# Fitting a minibinder to an acidic, aromatic surface

How can a small protein satisfy a crowd of negative charges while also covering the oily rings among them? That is the problem posed by this site on a Knr4/Smi1-like domain-containing protein from Bacillales. Every structure and binding outcome here comes from computation, with no experiment behind it.

Target sequence: MNQKEMSEFIQFNSEINDFTGGVSDEIIKEVEKALKVKFPDSYIWFLENYGSGGLFGVDILGCGKSATPSVVTNTERFRNIGLPTQYVVVENCEEFVYCLDTENLIDAECVVVSWDRIDGYSGKRADNFYEFLTNRLLDAKENWDEDF

Starting binder, 66 residues long: ETVEEKIERVLAKAERLYRAATEGGGTRAGRRAFAVKVQRLRAFARKNPDSLDERRYEQFIAERRQ

Here is the predicted structure of the unmutated complex.
């Protein structure tokens, strides 16, 4: 999905409190500074419009109501157990995490990868965060409809 | 099917994933599948707080974490 399609999909499917709400560019710059990375444009778009949250059991880390943004807390925690410093944790699935690999942005985007503490890097999940979020939400909706 | 019946059915599916993940020494893919199912169950339960005792299903999950 592109940004317009994603916004419409989220609007159609979301309920109150599924997302914490967008944050300013100033807050995003402070988060980039705290993690010592530069975010891809697609993740910046998500933070600006939604902050943190998700649908169908998907919970995207970002900037919520806590004093410290969840993306900072989670990324720093995983760095302490071996996460590469260029990775940014965007979803914590407990057994593994999905990360932005911010080493080298190309056209203001980067790949999304999976990582866990036992095997480390365990594959590319998407070419960019838009593709990742699209695939993640559509798959999660299908499984949600099957379970509930 | 009631909300409670849906939750019980999904817990049964999660139990089967857990057993498959631990048989023969377990697999990473199986553990990941269990984790994702649990994540979805939690989200559903949070949207239906009057129909489920959170402590009971969280204890189910905690007993199966490694």
């Amino acid at each position: 999905m592109n940004q317009k399609e994603m916004s419409e999909f989220i609007q159609f499917n979301s309920e109150i409190n599924d997302f914490t709400g967008g944050v300013s560019d100033e807050i995003i710059k402070e988060v980039e500074k705290a993690l010592k990375v530069k975010f891809p444009d697609s993740y910046i778009w998500f933070l600006e419009n939604y902050g943190s949250g998700g649908l169908f059991g998907v919970d995207i880390l970002g900037c919520g109501k806590s004093a410290t943004p969840s993306v900072v807390t989670n990324t720093e925690r995983f760095r302490n157990i071996g996460l590469p410093t260029q990775y940014v944790v965007v979803e914590n699935c407990e057994e593994f995490v999905y990360c932005l690999d911010t080493e080298n942005l190309i056209d203001a985007e980067c790949v999304v990868v999976s990582w866990d503490r036992i095997d480390g890097y365990s594959g590319k999940r998407a070419d960019n965060f838009y593709e990742f979020l699209t695939n993640r939400l559509l798959d999660a909706k299908e499984n949600w409809d099957e379970d509930f | 099917e009631t909300v409670e019946e849906k939750i019980e059915r999904v817990l049964a599916k999660a139990e089967r994933l857990y057993r498959a993940a631990t048989e023969g020494g377990g697999t990473r893919a199986g553990r990941r599948a269990f984790a994702v199912k649990v994540q979805r169950l939690r989200a559903f339960a949070r949207k239906n707080p009057d129909s489920l005792d959170e402590r009971r299903y969280e204890q189910f999950i905690a007993e199966r974490r490694q």

Each candidate makes two substitutions in the binder, so their separate effects remain uncertain. It is compared with the baseline, the best design up to that point.

## The target's C-terminal end and the binder's central helix

What happens with Val10 to Lys and Lys13 to Met, both in the first helix? Computed binding goes down sharply. In the baseline, Val10 rests on target Asp147 and Phe148, while Lys13 forms a salt bridge with that aspartate. The candidate has no reliable predicted placement, suggesting that the nonpolar and charged roles cannot simply be exchanged.

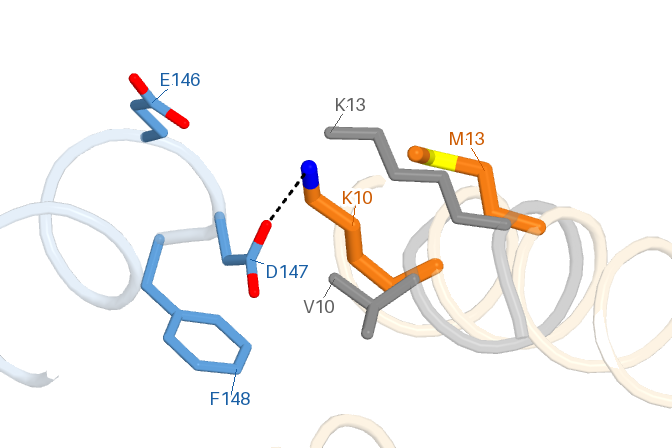
Val10 to Lys and Lys13 to Met near target Asp147 and Phe148, with old side chains gray, new ones orange and target residues blue. In every panel, a dashed line is a polar contact in that particular model; the description keeps to bonds found in a majority of the models.

What about Arg9 to Phe in the first helix, with Arg40 to His in the second? The modelled interface deteriorates. Arg9 normally hydrogen-bonds to the backbone of target Asp147, and Arg40 pairs with that acid while lying against target Asn143, Trp144 and Phe148. Neither replacement offers a dependable positive charge, though their contacts cannot be placed with confidence.

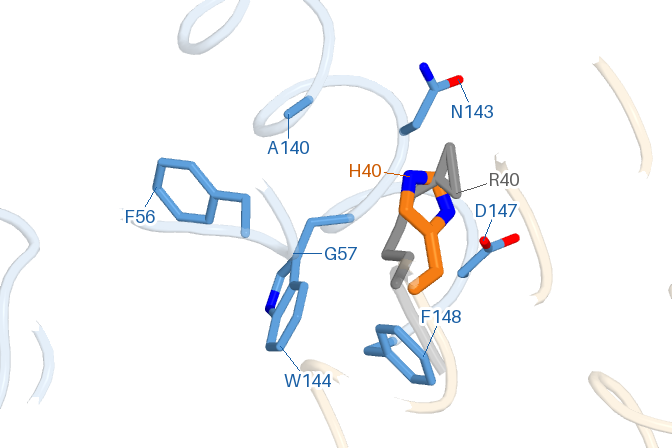
Arg40 to His, overlaid on the baseline pose near target Trp144 and Asp147.

How do Arg32 to Asn and Arg40 to Lys fare in the second helix? Computed binding goes down, and the pose is uncertain. Arg32 covers target Phe96 and bonds with target Asp116 and Ser122, a span probably too long for asparagine. Keeping a positive charge at position 40 is not enough to sustain this pair.

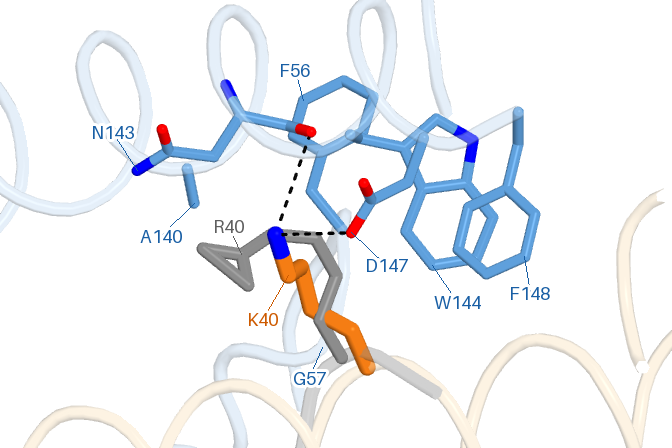
Arg40 to Lys beside target Asn143, Trp144 and Asp147.

What follows from Val36 to Ile and Arg40 to Gln, one turn apart? The modelled interface improves, and this candidate becomes the baseline. The larger Ile36 reaches target Cys93 as well as Phe96. Gln40 gives up the salt bridge but stays against target Trp144 and hydrogen-bonds to the backbones of target Phe56 and Ala140, so a neutral amide may fit this spot better. Nearby, binder Gln39 trades contact with target Gly57 for Cys93.

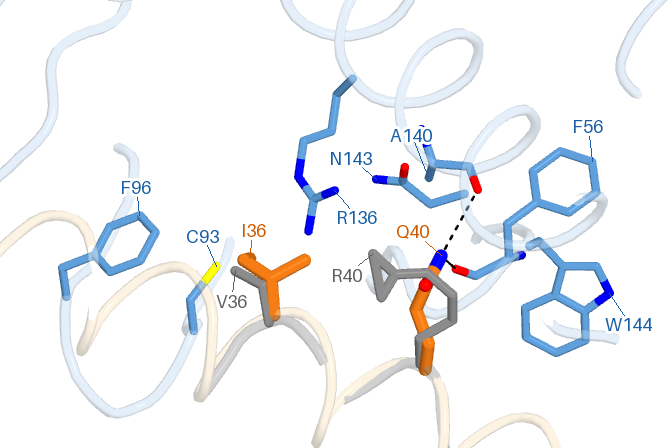
Val36 to Ile and Arg40 to Gln among target Phe56, Cys93, Phe96 and Ala140.

## The acidic loops and neighbouring rings

How does the binder respond to Arg32 to Met and Lys47 to Arg, toward opposite ends of the second helix? Computed binding goes down. Met32 still covers target Phe96 but loses the polar links to target Ser114, Asp116 and Ser122. Since Arg47 preserves the salt bridges to target Glu15 and Asp18, position 32 is the likelier cause.

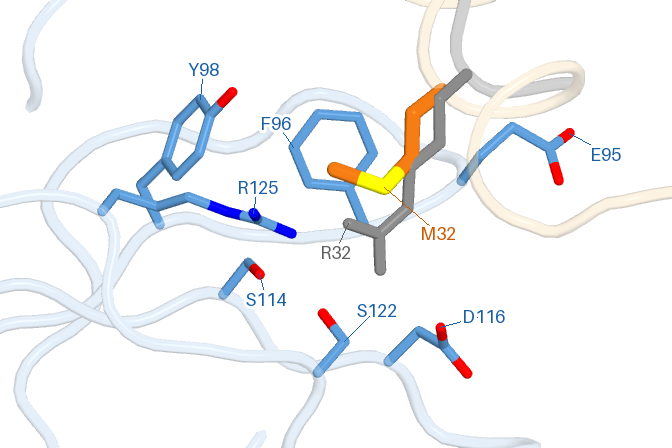
Arg32 to Met near target Phe96, Ser114, Asp116 and Ser122.

What comes of Arg31 to His in the second helix and Arg65 to Asn in the binder's tail? The modelled interface holds about steady, and the baseline stays. His31 touches target Glu95 without the former salt bridge, while Asn65 lets go of target Glu94. Those charge pairs appear dispensable here.

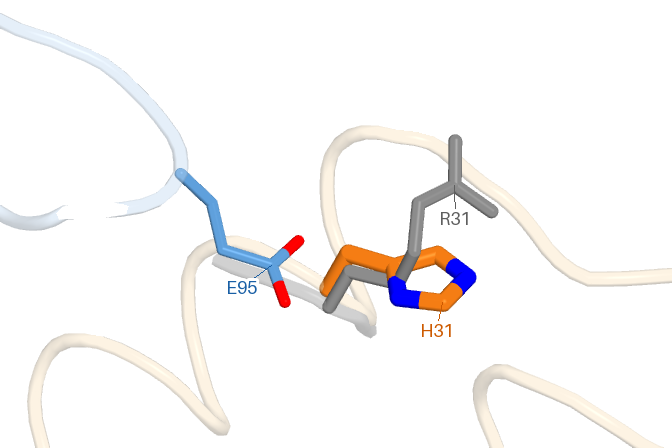
Arg31 to His beside target Glu95.

And Gln40 to Leu with Phe44 to Leu, on the same helical face? The modelled interface deteriorates badly, leaving no trustworthy pose. Leucine cannot make the side-chain hydrogen bonds of Gln40, and it lacks the flat ring that Phe44 lays against target Trp144 and Phe148.

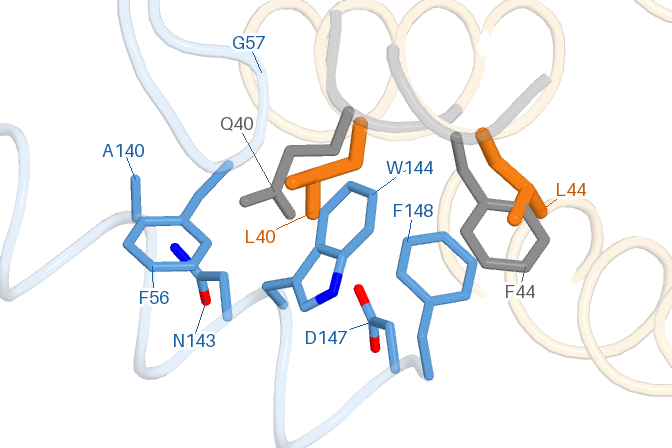
Gln40 to Leu and Phe44 to Leu near target Phe56, Trp144 and Phe148.

What do Arg9 to His and Arg65 to Val do, near opposite ends of the binder? Computed binding goes up greatly, and both enter the baseline. Neither new residue keeps a steady target contact, so their links to target Asp147 and Glu94 disappear. Elsewhere, binder Lys47 settles against target Trp144, and binder Tyr57, in the third helix, meets target Phe148. Better seating on these rings may contribute, but the contacts do not fully explain so large a gain.

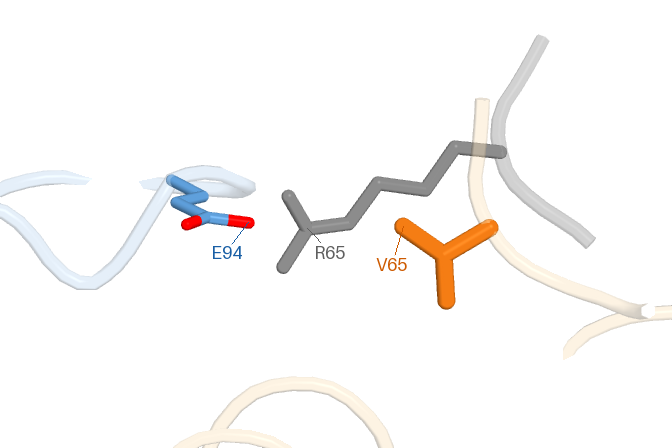
Arg65 to Val beside target Glu94.

Where do Gly24 to Asn, in a loop, and Arg32 to Gln lead? Computed binding is essentially unchanged, and neither is kept. Position 24 has no lasting target contact either way. Gln32 covers target Phe96 and hydrogen-bonds to target Ser122 and Arg125, while binder Arg28 picks up target Asp116. A long, neutral polar side chain apparently can serve here.

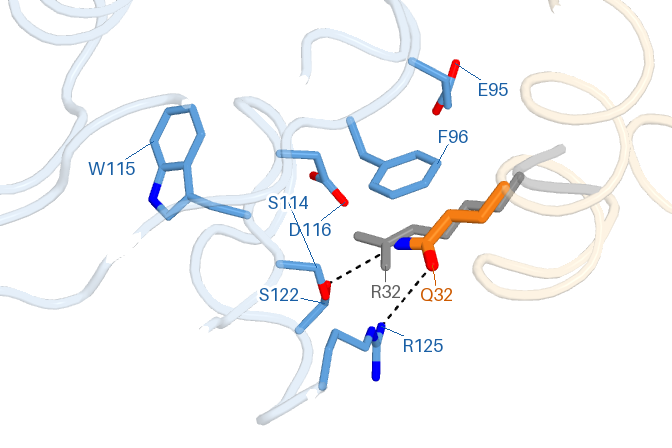
Arg32 to Gln near target Phe96, Ser122 and Arg125.

## Around target Trp144, Phe148 and the Glu94 loop

What is the effect of Lys6 to Leu, in the first helix, with Arg31 to Ile? The modelled interface deteriorates markedly. Leu6 still touches target Phe148 but loses the hydrogen bond to its backbone, and Ile31 touches target Glu95 without a salt bridge. Binder Lys47 and Tyr57 also leave their aromatic partners. Because His31 is tolerated earlier, the missing bridge alone seems an unlikely explanation.

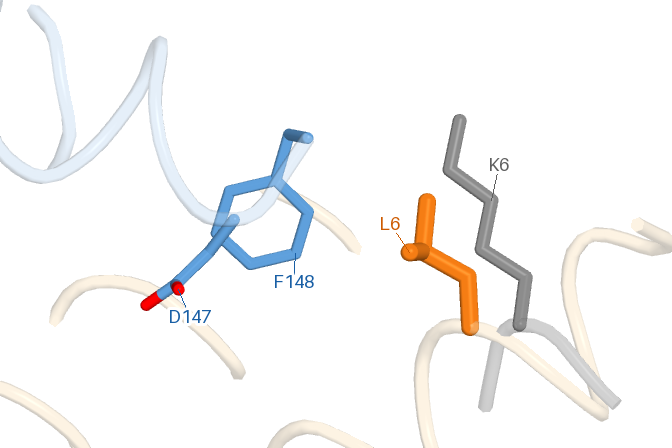
Lys6 to Leu near target Asp147 and Phe148, with the old binder overlaid on the new pose.

How does the second helix take Arg42 to Pro and Phe44 to Leu? Computed binding goes down steeply, with no dependable placement. The pair removes the arginine that bridges to target Glu94 and the ring that meets target Trp144 and Phe148. Proline, lacking a backbone amide hydrogen, may also distort the helix.

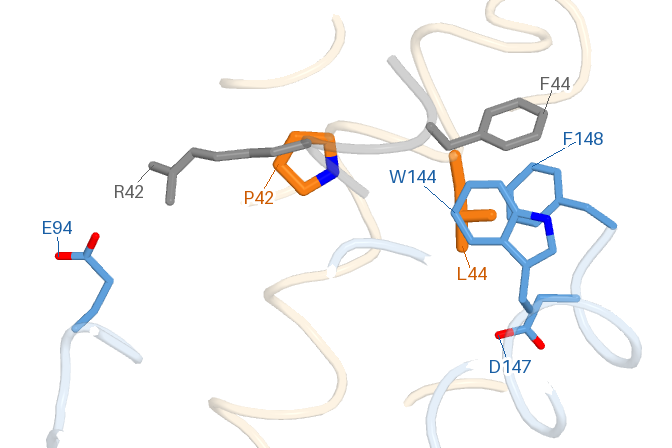
Arg42 to Pro and Phe44 to Leu near target Glu94, Trp144 and Phe148.

What about Arg31 to Glu and Lys37 to Ile in that helix? The result is a large deterioration of the modelled interface. Glu31 puts a negative charge beside target Glu95, probably turning attraction into repulsion, and Ile37 loses the salt bridge to target Asp147. The ring contacts of binder Lys47 and Tyr57 vanish too.

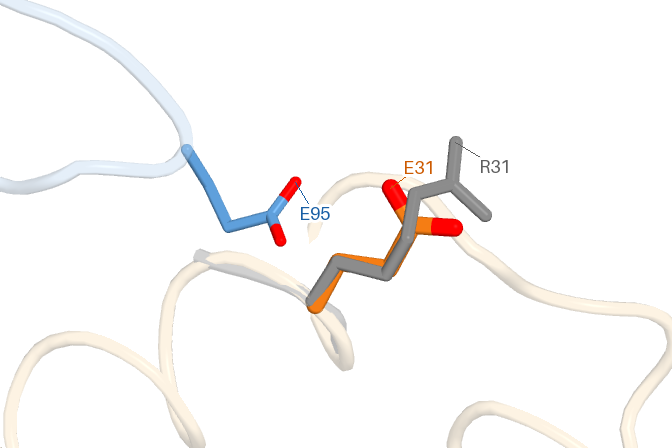
Arg31 to Glu beside target Glu95.

How do Arg32 to Ile and Gln40 to Leu compare with the baseline? Computed binding goes down. Ile32 retains only target Phe96. Leu40 lies against target Asn143, Trp144, Asp147 and Phe148, but the hydrogen bonds to the target backbone are gone, and binder Ile36 loses its packing. Nonpolar contact seems a poor exchange for these polar links.

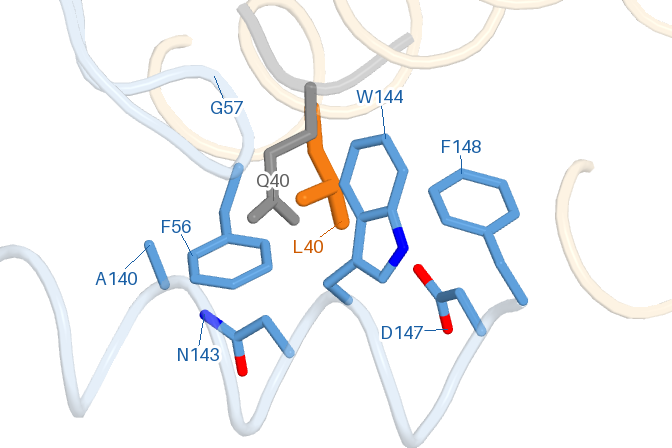
Gln40 to Leu among target Asn143, Trp144, Asp147 and Phe148.

What happens with Phe44 to Ala and Lys47 to Gln, late in the second helix? The modelled interface deteriorates severely, and no convincing pose emerges. Alanine is probably too small to cover target Trp144 and Phe148, while glutamine cannot form salt bridges with target Glu15 and Asp18.

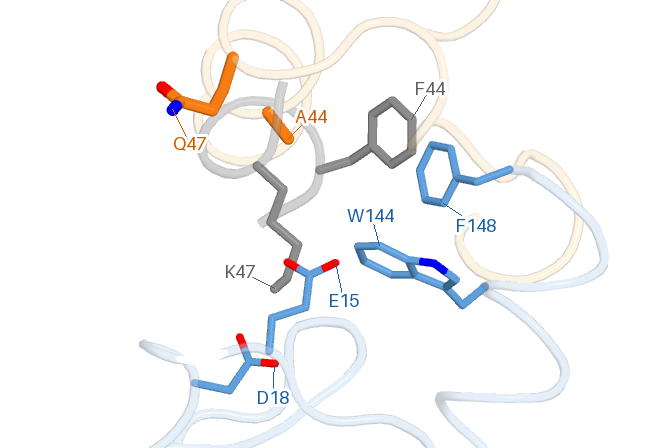
Phe44 to Ala and Lys47 to Gln, overlaid on the baseline pose near target Glu15, Asp18, Trp144 and Phe148.

And Lys6 to Tyr together with Lys37 to His? Computed binding goes down by a wide margin. The lysines engage the backbone of target Phe148 and the side chain of target Asp147, respectively. Flexible cations may suit this acidic chain end better than rings, although the candidate's placement is unresolved.

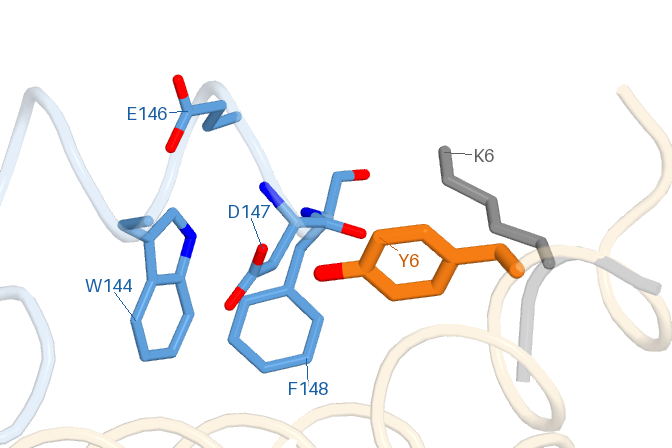
Lys6 to Tyr, overlaid on the baseline pose near target Asp147 and Phe148.

## The nonpolar contacts of the binder's helices

What results from Val10 to Tyr and Ile36 to Trp? The modelled interface deteriorates greatly, despite new contacts. Tyr10 stays on target Asp147 and adds a hydrogen bond to the backbone of target Glu146. Trp36 leaves target Cys93 and Phe96 for Gly57, Val58, Arg136, Ala140 and Asn143. Binder Arg32 loses its bonds to the target serines, and binder Gln39 its bond to target Glu91, suggesting that the bulk displaces useful interactions.

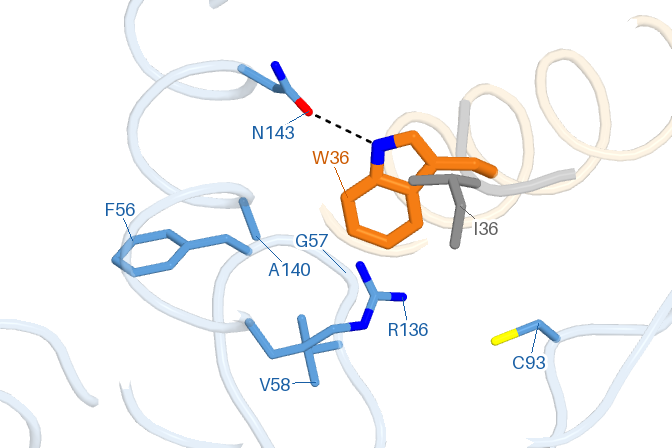
Ile36 to Trp among target Gly57, Cys93, Arg136 and Asn143.

How do the neighbouring substitutions Leu41 to Ser and Arg42 to Val fare? Computed binding goes down heavily, and the binder cannot be placed reliably. Small, polar serine probably cannot replace leucine against target Phe148, and valine has no charge to offer target Glu94. Both also tend to favor helices less than the residues they replace.

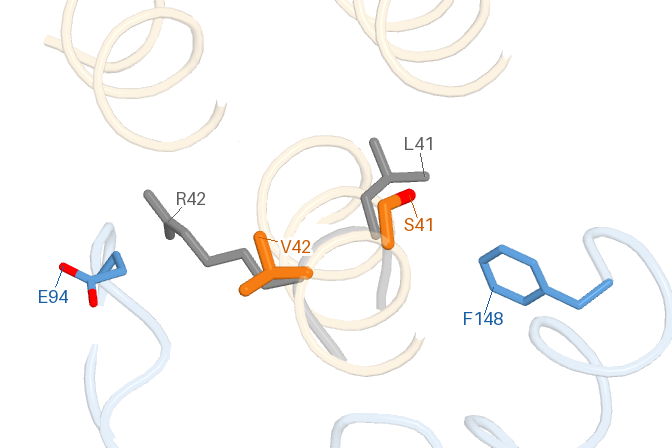
Leu41 to Ser and Arg42 to Val near target Glu94 and Phe148.

## The whole interface

The best design overall carries Arg9 to His, Val36 to Ile, Arg40 to Gln and Arg65 to Val. Its interface is confidently predicted, and its computed binding is far above that of the start.

Its sequence: ETVEEKIEHVLAKAERLYRAATEGGGTRAGRRAFAIKVQQLRAFARKNPDSLDERRYEQFIAERVQ

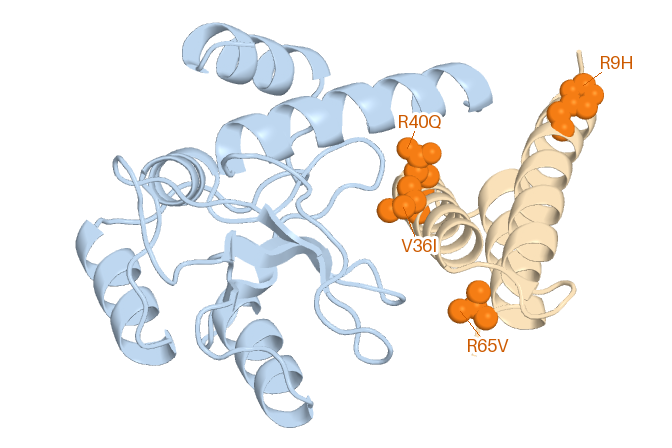
The final complex, with the target pale blue, the binder pale orange and side chains that differ from the start as orange spheres.

What does this target want from a binder? The predictions favor a second helix with moderately sized Ile36 against target Cys93 and Phe96, a Gln40 amide bonding to the target backbone, and an aromatic Phe44 against target Trp144 and Phe148. Binder Leu41, Ala43 and Tyr57 add nonpolar cover for those rings, while long polar side chains at binder positions 32 and 39 supply hydrogen bonds.

Around this core, the predictions favor positive charges at binder positions 6, 13 and 37 facing the target's acidic end, and at 42 and 47 facing its acidic loops. Binder positions 9 and 65 need no arginine. With the caution that every substitution comes paired with another, the modelled outcomes argue against an acid at 31, nonpolar residues at 32 or 40, tryptophan at 36, proline at 42 and loss of the ring at 44.